Scientist: The target is an EF-hand domain-containing protein from a Deltaproteobacteria bacterium: MSIIDLTNMAMEDTFEATILPKGEEAKLRLINIVTGTDKNNEAYMMPFFESVDDPYCKEFGDYLPLPNSDMSPKKLNDSKNRINSFLAAFDIDGSKEIVIEEVRGNEGWAILGIGTDQSDQPVNKISRYSSGQ

The starting design is a 94-residue minibinder: MESEEEKRRRRKENIRKFIDLLEDAREYFKEQQPDEEPTLDAIADFVLSGKSKASDIYVKLDPNLRIAFRVLLSKFSKTGDFDEFIEELRKLAS

How does it sit?

Colleague: Every structure and outcome here is a computed prediction, with nothing measured experimentally. The binder's fourth helix lies across target Phe15, Pro55 and Tyr56, with its Arg66 and Arg70 pairing with target glutamates. Binder Gly50, Lys51, Asp56 and Val59 gather around target Arg104, while the first helix meets target Met11 to Asp13.

Scientist: What do the binder swaps I15M and K51Y do? Ile15 grazes target Met11, and Lys51 hydrogen-bonds to target Asn106 and the Arg104 backbone.

Colleague: They are predicted to be severely damaging, leaving no reliable binding arrangement. Tyrosine may be unable to reproduce lysine's hydrogen bonds, though I15M could contribute.

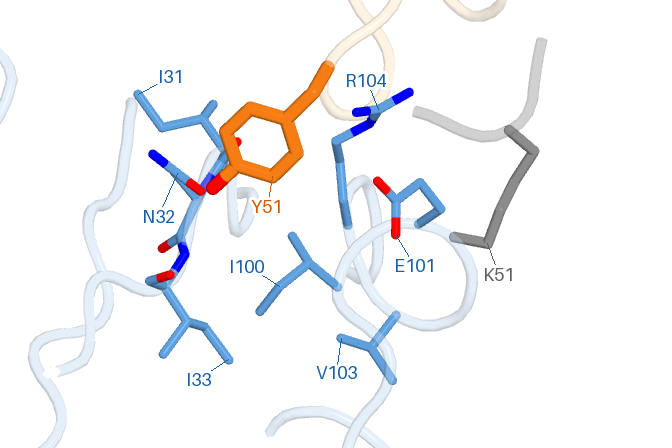
K51Y near target Val103 and Arg104, with the old side chain gray, the new one orange and target residues blue. The close-ups each come from a single predicted structure, whose polar contacts are dashed; the text follows the consensus of the predictions, so the two can differ.

Scientist: And K7R with V71K? Lys7 brushes target Glu12, while Val71 rests on target Pro55 and Tyr56.

Colleague: This variant is predicted to be damaging. Arg7 finds no stable partner, and Lys71 keeps Tyr56 but loses Pro55. A compact nonpolar side chain probably suits those rings better.

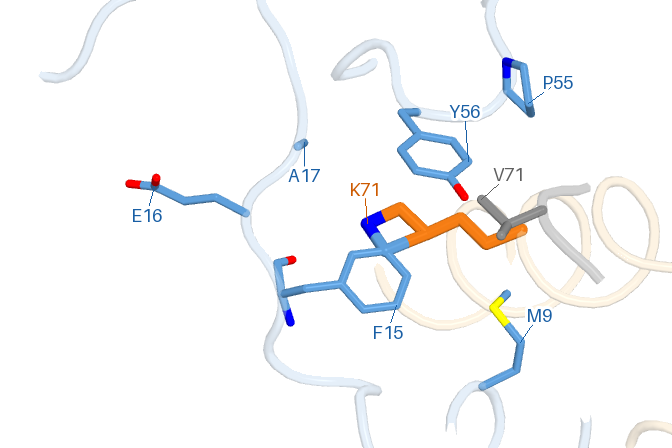
V71K beside target Phe15, Pro55 and Tyr56.

Scientist: Consider R10M, R11H, N64Q and R70N. Arg10 and Arg11 pair with target Asp13 and Glu12, and Asn64 skims Asp13. Arg70 bridges target Glu50 and Glu59 and bonds to the Pro55 and Cys57 backbones.

Colleague: The set is predicted to be very damaging, with no dependable docking. Removing positive charges that face acidic residues is a plausible cause, but no swap is isolated.

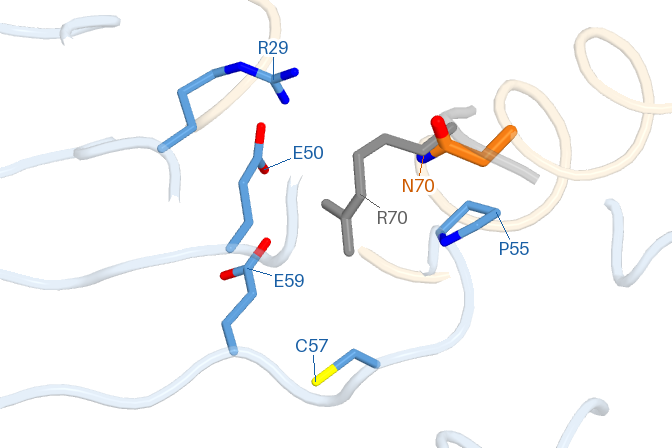
R70N among target Glu50, Pro55 and Glu59.

Scientist: What about P63S and F76Y? Pro63 lightly meets target Glu59, and Phe76 lies against target Leu6.

Colleague: Predicted to be advantageous, this pair becomes the best design so far. Ser63 hydrogen-bonds to Glu59, while Tyr76 contacts target Ile3 and Ile4 and bonds to the Ile3 and Asp5 backbones. Either new hydroxyl could be helping.

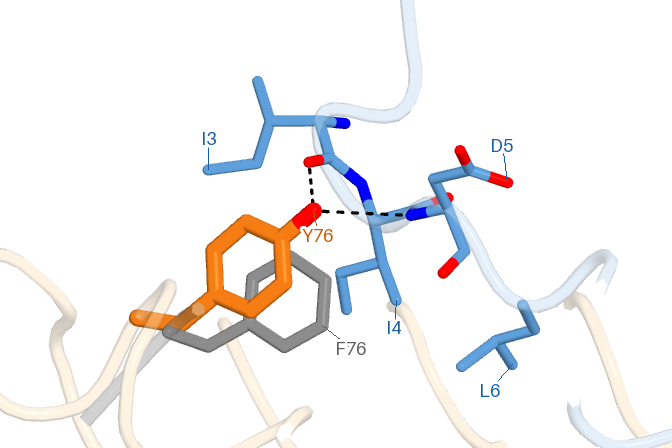
F76Y alongside target Ile3 to Leu6.

Scientist: From there, what if Y76E replaces that tyrosine and E88Y replaces a glutamate lying on target Ile4?

Colleague: That is predicted to be damaging. The binder shifts, and although Tyr88 contacts target Ile4 and Leu6, Glu76 only grazes Ile4. This greasy stretch probably favors a ring over a charge at position 76.

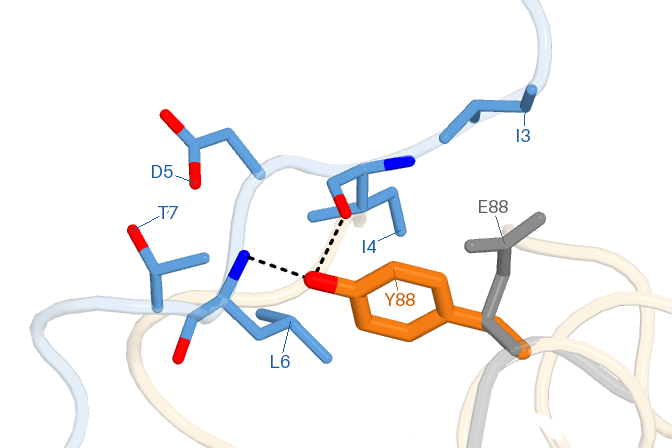
E88Y near target Ile4 and Leu6.

Scientist: How do V59Q and R66K fare? Val59 leans on target Arg104, and Arg66 forms a salt bridge with target Glu59.

Colleague: Both look modest, yet together they are predicted to be highly damaging. Gln59 moves to target Ile31. Lys66 keeps the bridge, but binder Ser63 and Arg70 lose their links to Glu59, suggesting that the wider network matters.

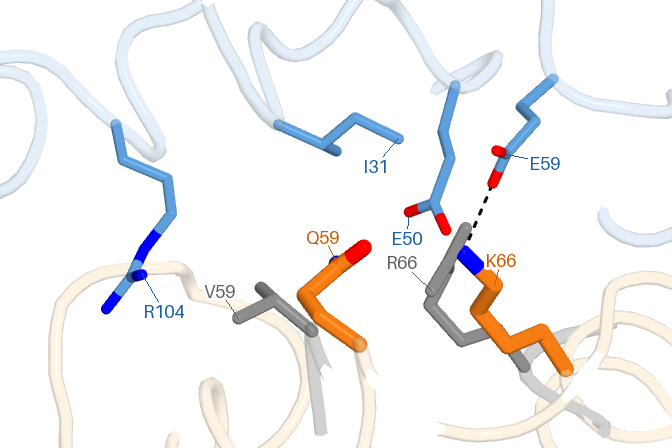
R66K and V59Q near target Ile31, Glu59 and Arg104.

Scientist: Take K7R, F18W, K51F and L89R. Lys7 and Phe18 now lack steady partners, Lys51 bonds to target Arg104 and Asn106, and Leu89 touches target Ile4.

Colleague: The combination is predicted to be severely damaging, and no convincing complex forms. Phenylalanine cannot make lysine's side-chain hydrogen bonds, and Arg89 brings charge to a hydrophobic contact. Either might be responsible.

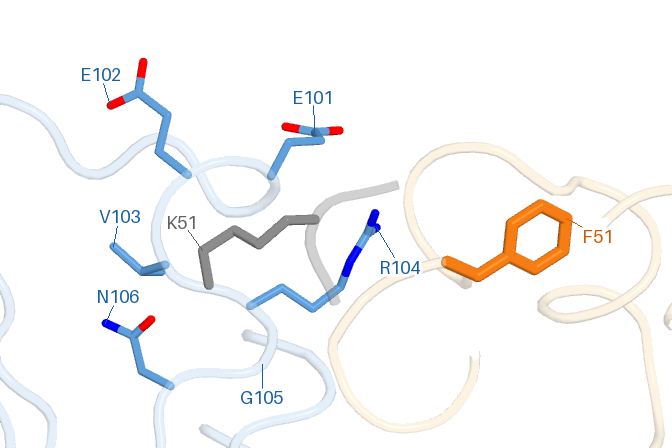
K51F near target Glu102, Arg104 and Asn106.

Scientist: And R10E, R11Q, A68P and L89I? Arg10 skims target Met11, Arg11 has no regular partner, Ala68 brushes target Phe15, and Leu89 meets Ile4.

Colleague: These are predicted to be damaging. Pro68 settles against Phe15, but Ile89 loses its contact, the binder moves, and its Lys51 loses its hydrogen bonds. Proline may distort the fourth helix.

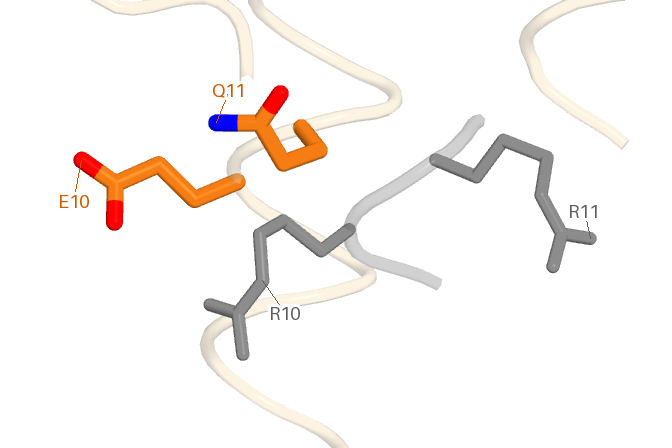
R11Q and R10E, with no target residue close enough to draw.

Scientist: What happens with R10L, S63R, I67Y and V71M? Arg10 grazes target Met11, Ser63 bonds to target Glu59, and Ile67 and Val71 cover target Phe15, Pro55 and Tyr56.

Colleague: The variant is predicted to be very damaging, with no trustworthy placement. Larger side chains on adjacent helical turns might crowd that surface.

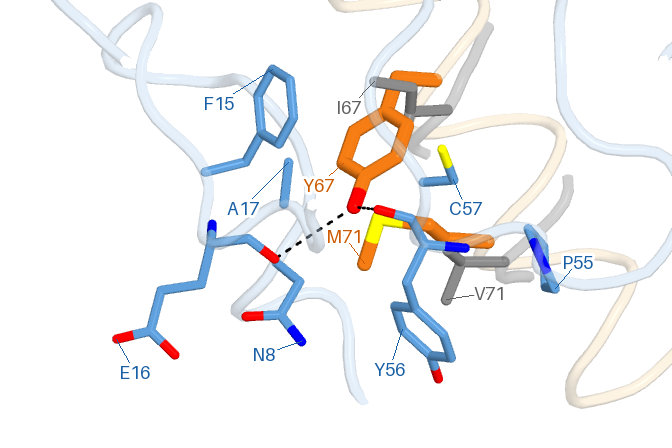
I67Y and V71M by target Phe15, Pro55 and Tyr56.

Scientist: Suppose the swaps are N14M, S52D, V71F and L89E. Asn14 has no steady contact, Ser52 skims target Arg104, Val71 sits on target Pro55 and Tyr56, and Leu89 on Ile4.

Colleague: That too is predicted to be heavily damaging, and the docking becomes uncertain. Bulk at 71 and charge at 89 are both suspects.

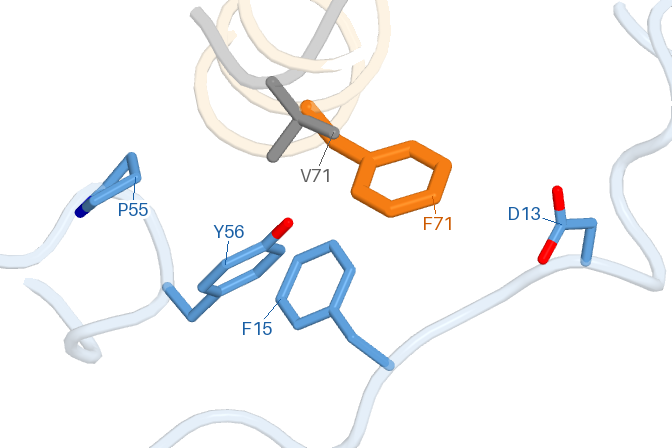
V71F near target Phe15, Pro55 and Tyr56.

Scientist: How about D56W, Y58M, R70Y and E88Q? Asp56 pairs with target Arg104, Tyr58 bonds to target Glu50, Arg70 bridges Glu50 and Glu59, and Glu88 touches target Ile4.

Colleague: With no reliable arrangement remaining, they are predicted to be severely damaging. The likely cost is losing polar partners for several charged target residues at once.

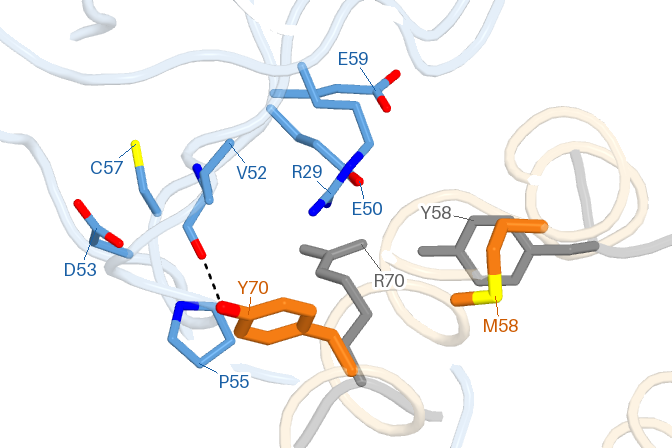
R70Y and Y58M around target Arg29, Glu50 and Glu59.

Scientist: What of L48Y and I67R? Leu48 just reaches target Arg29, and Ile67 rests on target Phe15.

Colleague: They are predicted to be advantageous and join the best design so far. Tyr48 lies against Arg29 and makes a backbone hydrogen bond with target Gly105. Arg67 bonds to the Phe15 backbone and contacts target Ala17 and Tyr56, probably suiting a site that offers both nonpolar surface and a backbone oxygen. The credit cannot be divided.

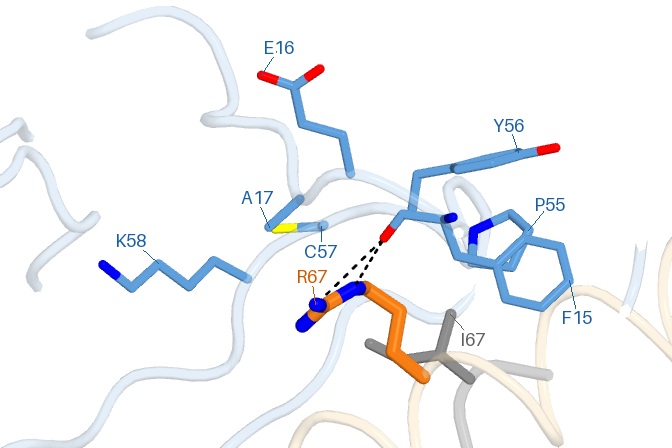
I67R among target Phe15, Ala17 and Tyr56.

Scientist: Then D35E, A68M, G80I and E88G? Asp35 and Gly80 lack steady contacts, Ala68 touches target Met11 and Phe15, and Glu88 brushes target Leu6.

Colleague: This group is predicted to be advantageous and is carried forward. Met68 lies on Phe15 and Ile80 reaches target Ile4, while Glu35 and Gly88 add no contacts. Extra hydrophobic packing may explain the gain.

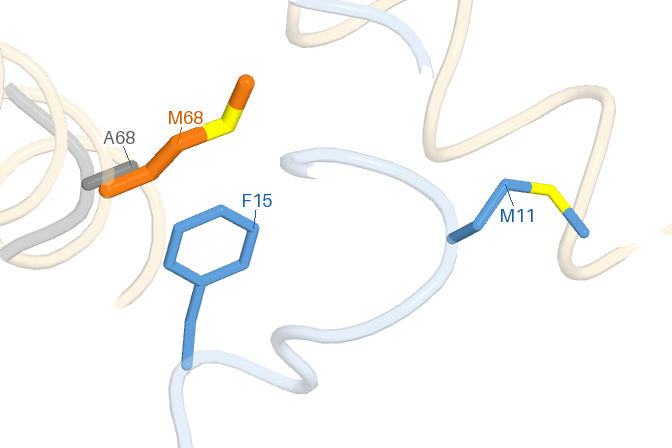
A68M near target Met11 and Phe15.

Scientist: And R66L with R70S? Both arginines pair with target Glu59, and Arg70 also holds Glu50 and the nearby backbone.

Colleague: Replacing them is predicted to be highly damaging, leaving no credible complex. Neither new residue offers the charge or reach that this acidic patch appears to need.

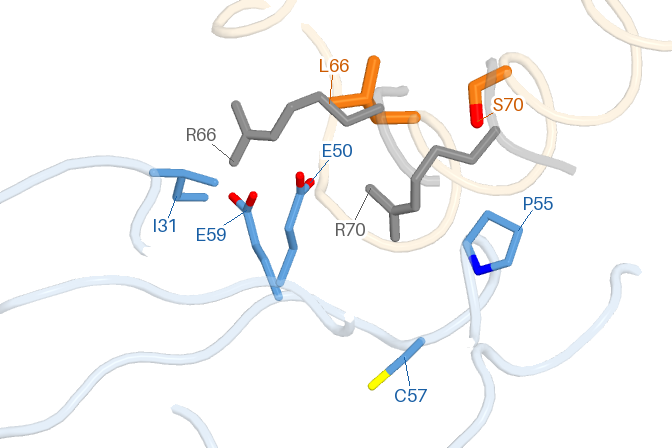
R70S and R66L near target Glu50 and Glu59.

Scientist: What do S74A and E84K do? Ser74 touches target Pro55, and Glu84 skims target Ile3.

Colleague: They are predicted to be tolerated, with no real gain, so they are not kept. Both contacts persist, suggesting that the serine hydroxyl is dispensable.

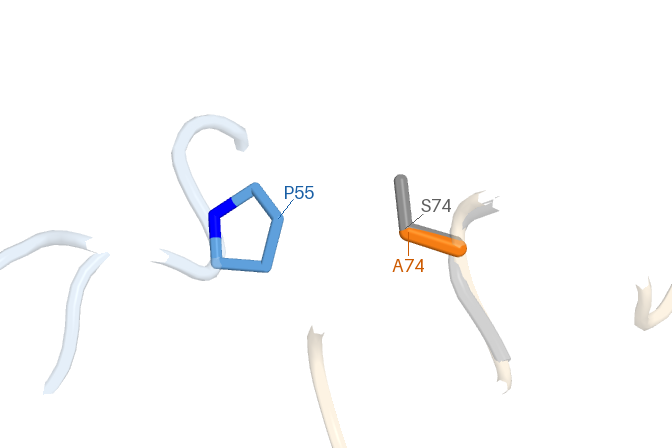
S74A beside target Pro55.

Scientist: And E36K with R90K, where neither original residue steadily touches the target?

Colleague: The pair is predicted to be tolerated, changing little, and is left out. Neither lysine finds a partner, which probably explains the indifference.

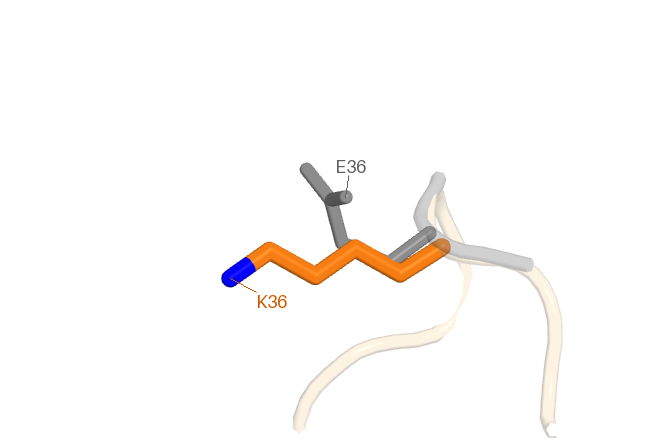
E36K, with no target residue near enough to draw.

Scientist: What if R90K comes with Y76F? Tyr76 now lies on target Leu6 and Met9.

Colleague: This is also predicted to be tolerated, and the best design so far stands. Phe76 keeps both contacts and adds target Met1. At this stage the ring seems to matter more than the hydroxyl.

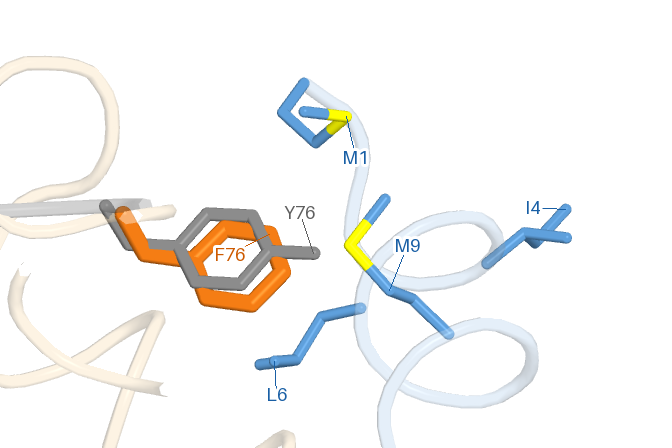
Y76F among target Met1, Leu6 and Met9.

Scientist: How about V71R and E84Y? Val71 nestles against target Phe15, Pro55 and Tyr56, while Glu84 grazes target Ile3.

Colleague: They are predicted to be very damaging. Tyr84 meets target Ser2. Arg71 bonds to the Phe15 backbone, but binder Arg67 loses that bond, Met68 leaves Phe15, and Arg70 approaches the like-charged target Arg29. The long side chain at 71 seems to displace its neighbors.

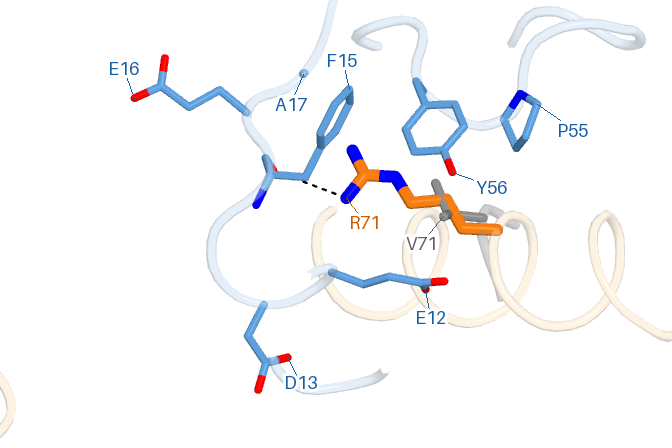
V71R near target Phe15, Pro55 and Tyr56.

Scientist: And Y48F with L92M? Tyr48 rests on target Arg29, and Leu92 on target Leu6, Thr7 and Ala10.

Colleague: These swaps are predicted to be tolerated but bring no gain and are dropped. Phe48 still meets Arg29, and Met92 keeps Leu6 and Ala10, so similar packing apparently suffices.

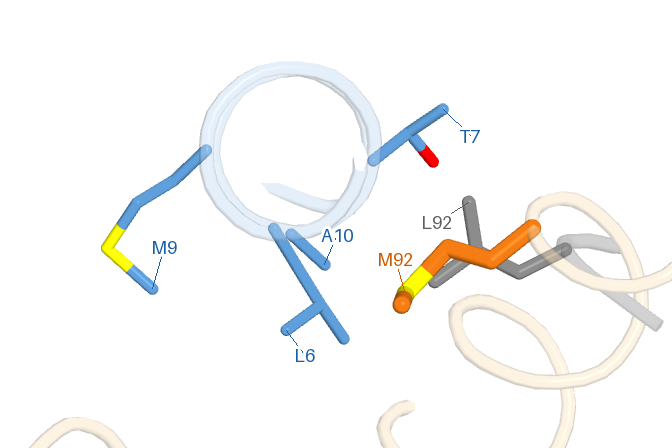
L92M beside target Leu6, Thr7 and Ala10.

Scientist: Which design comes out best overall?

Colleague: The one carrying D35E, L48Y, P63S, I67R, A68M, F76Y, G80I and E88G, predicted to be far better than the start, with a confidently modelled interface: MESEEEKRRRRKENIRKFIDLLEDAREYFKEQQPEEEPTLDAIADFVYSGKSKASDIYVKLDSNLRRMFRVLLSKYSKTIDFDEFIEGLRKLAS

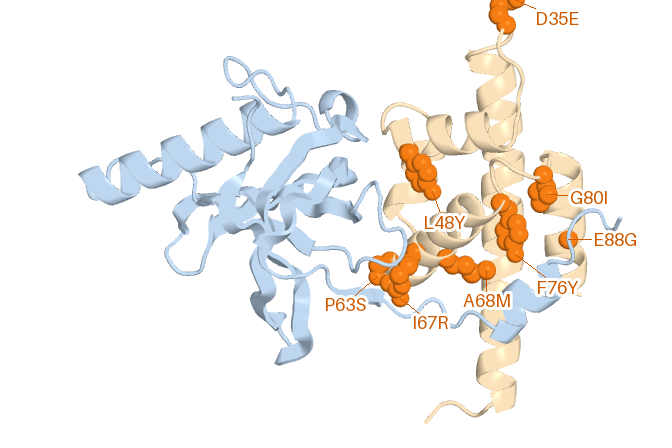
The final complex, with the target pale blue, the binder pale orange and side chains that differ from the start as orange spheres.

Scientist: So what does this target want from a binder?

Colleague: The predictions favor arginines at binder positions 66 and 70 facing target Glu59, with Arg70 and Tyr58 also holding target Glu50. Around target Arg104, they favor the binder's Lys51, Asp56 and Val59. Target Phe15, Pro55 and Tyr56 suit a compact valine at 71, flanked by arginine at 67 and methionine at 68. Either tyrosine or phenylalanine serves at 48 and 76, and nonpolar side chains at 80, 89 and 92 cover target Ile4 and Leu6.

The predictions disfavor larger residues at 71, rings at 51, charges at 76 or 89, and losing Arg70. Since the swaps always come in groups, these preferences remain inferences.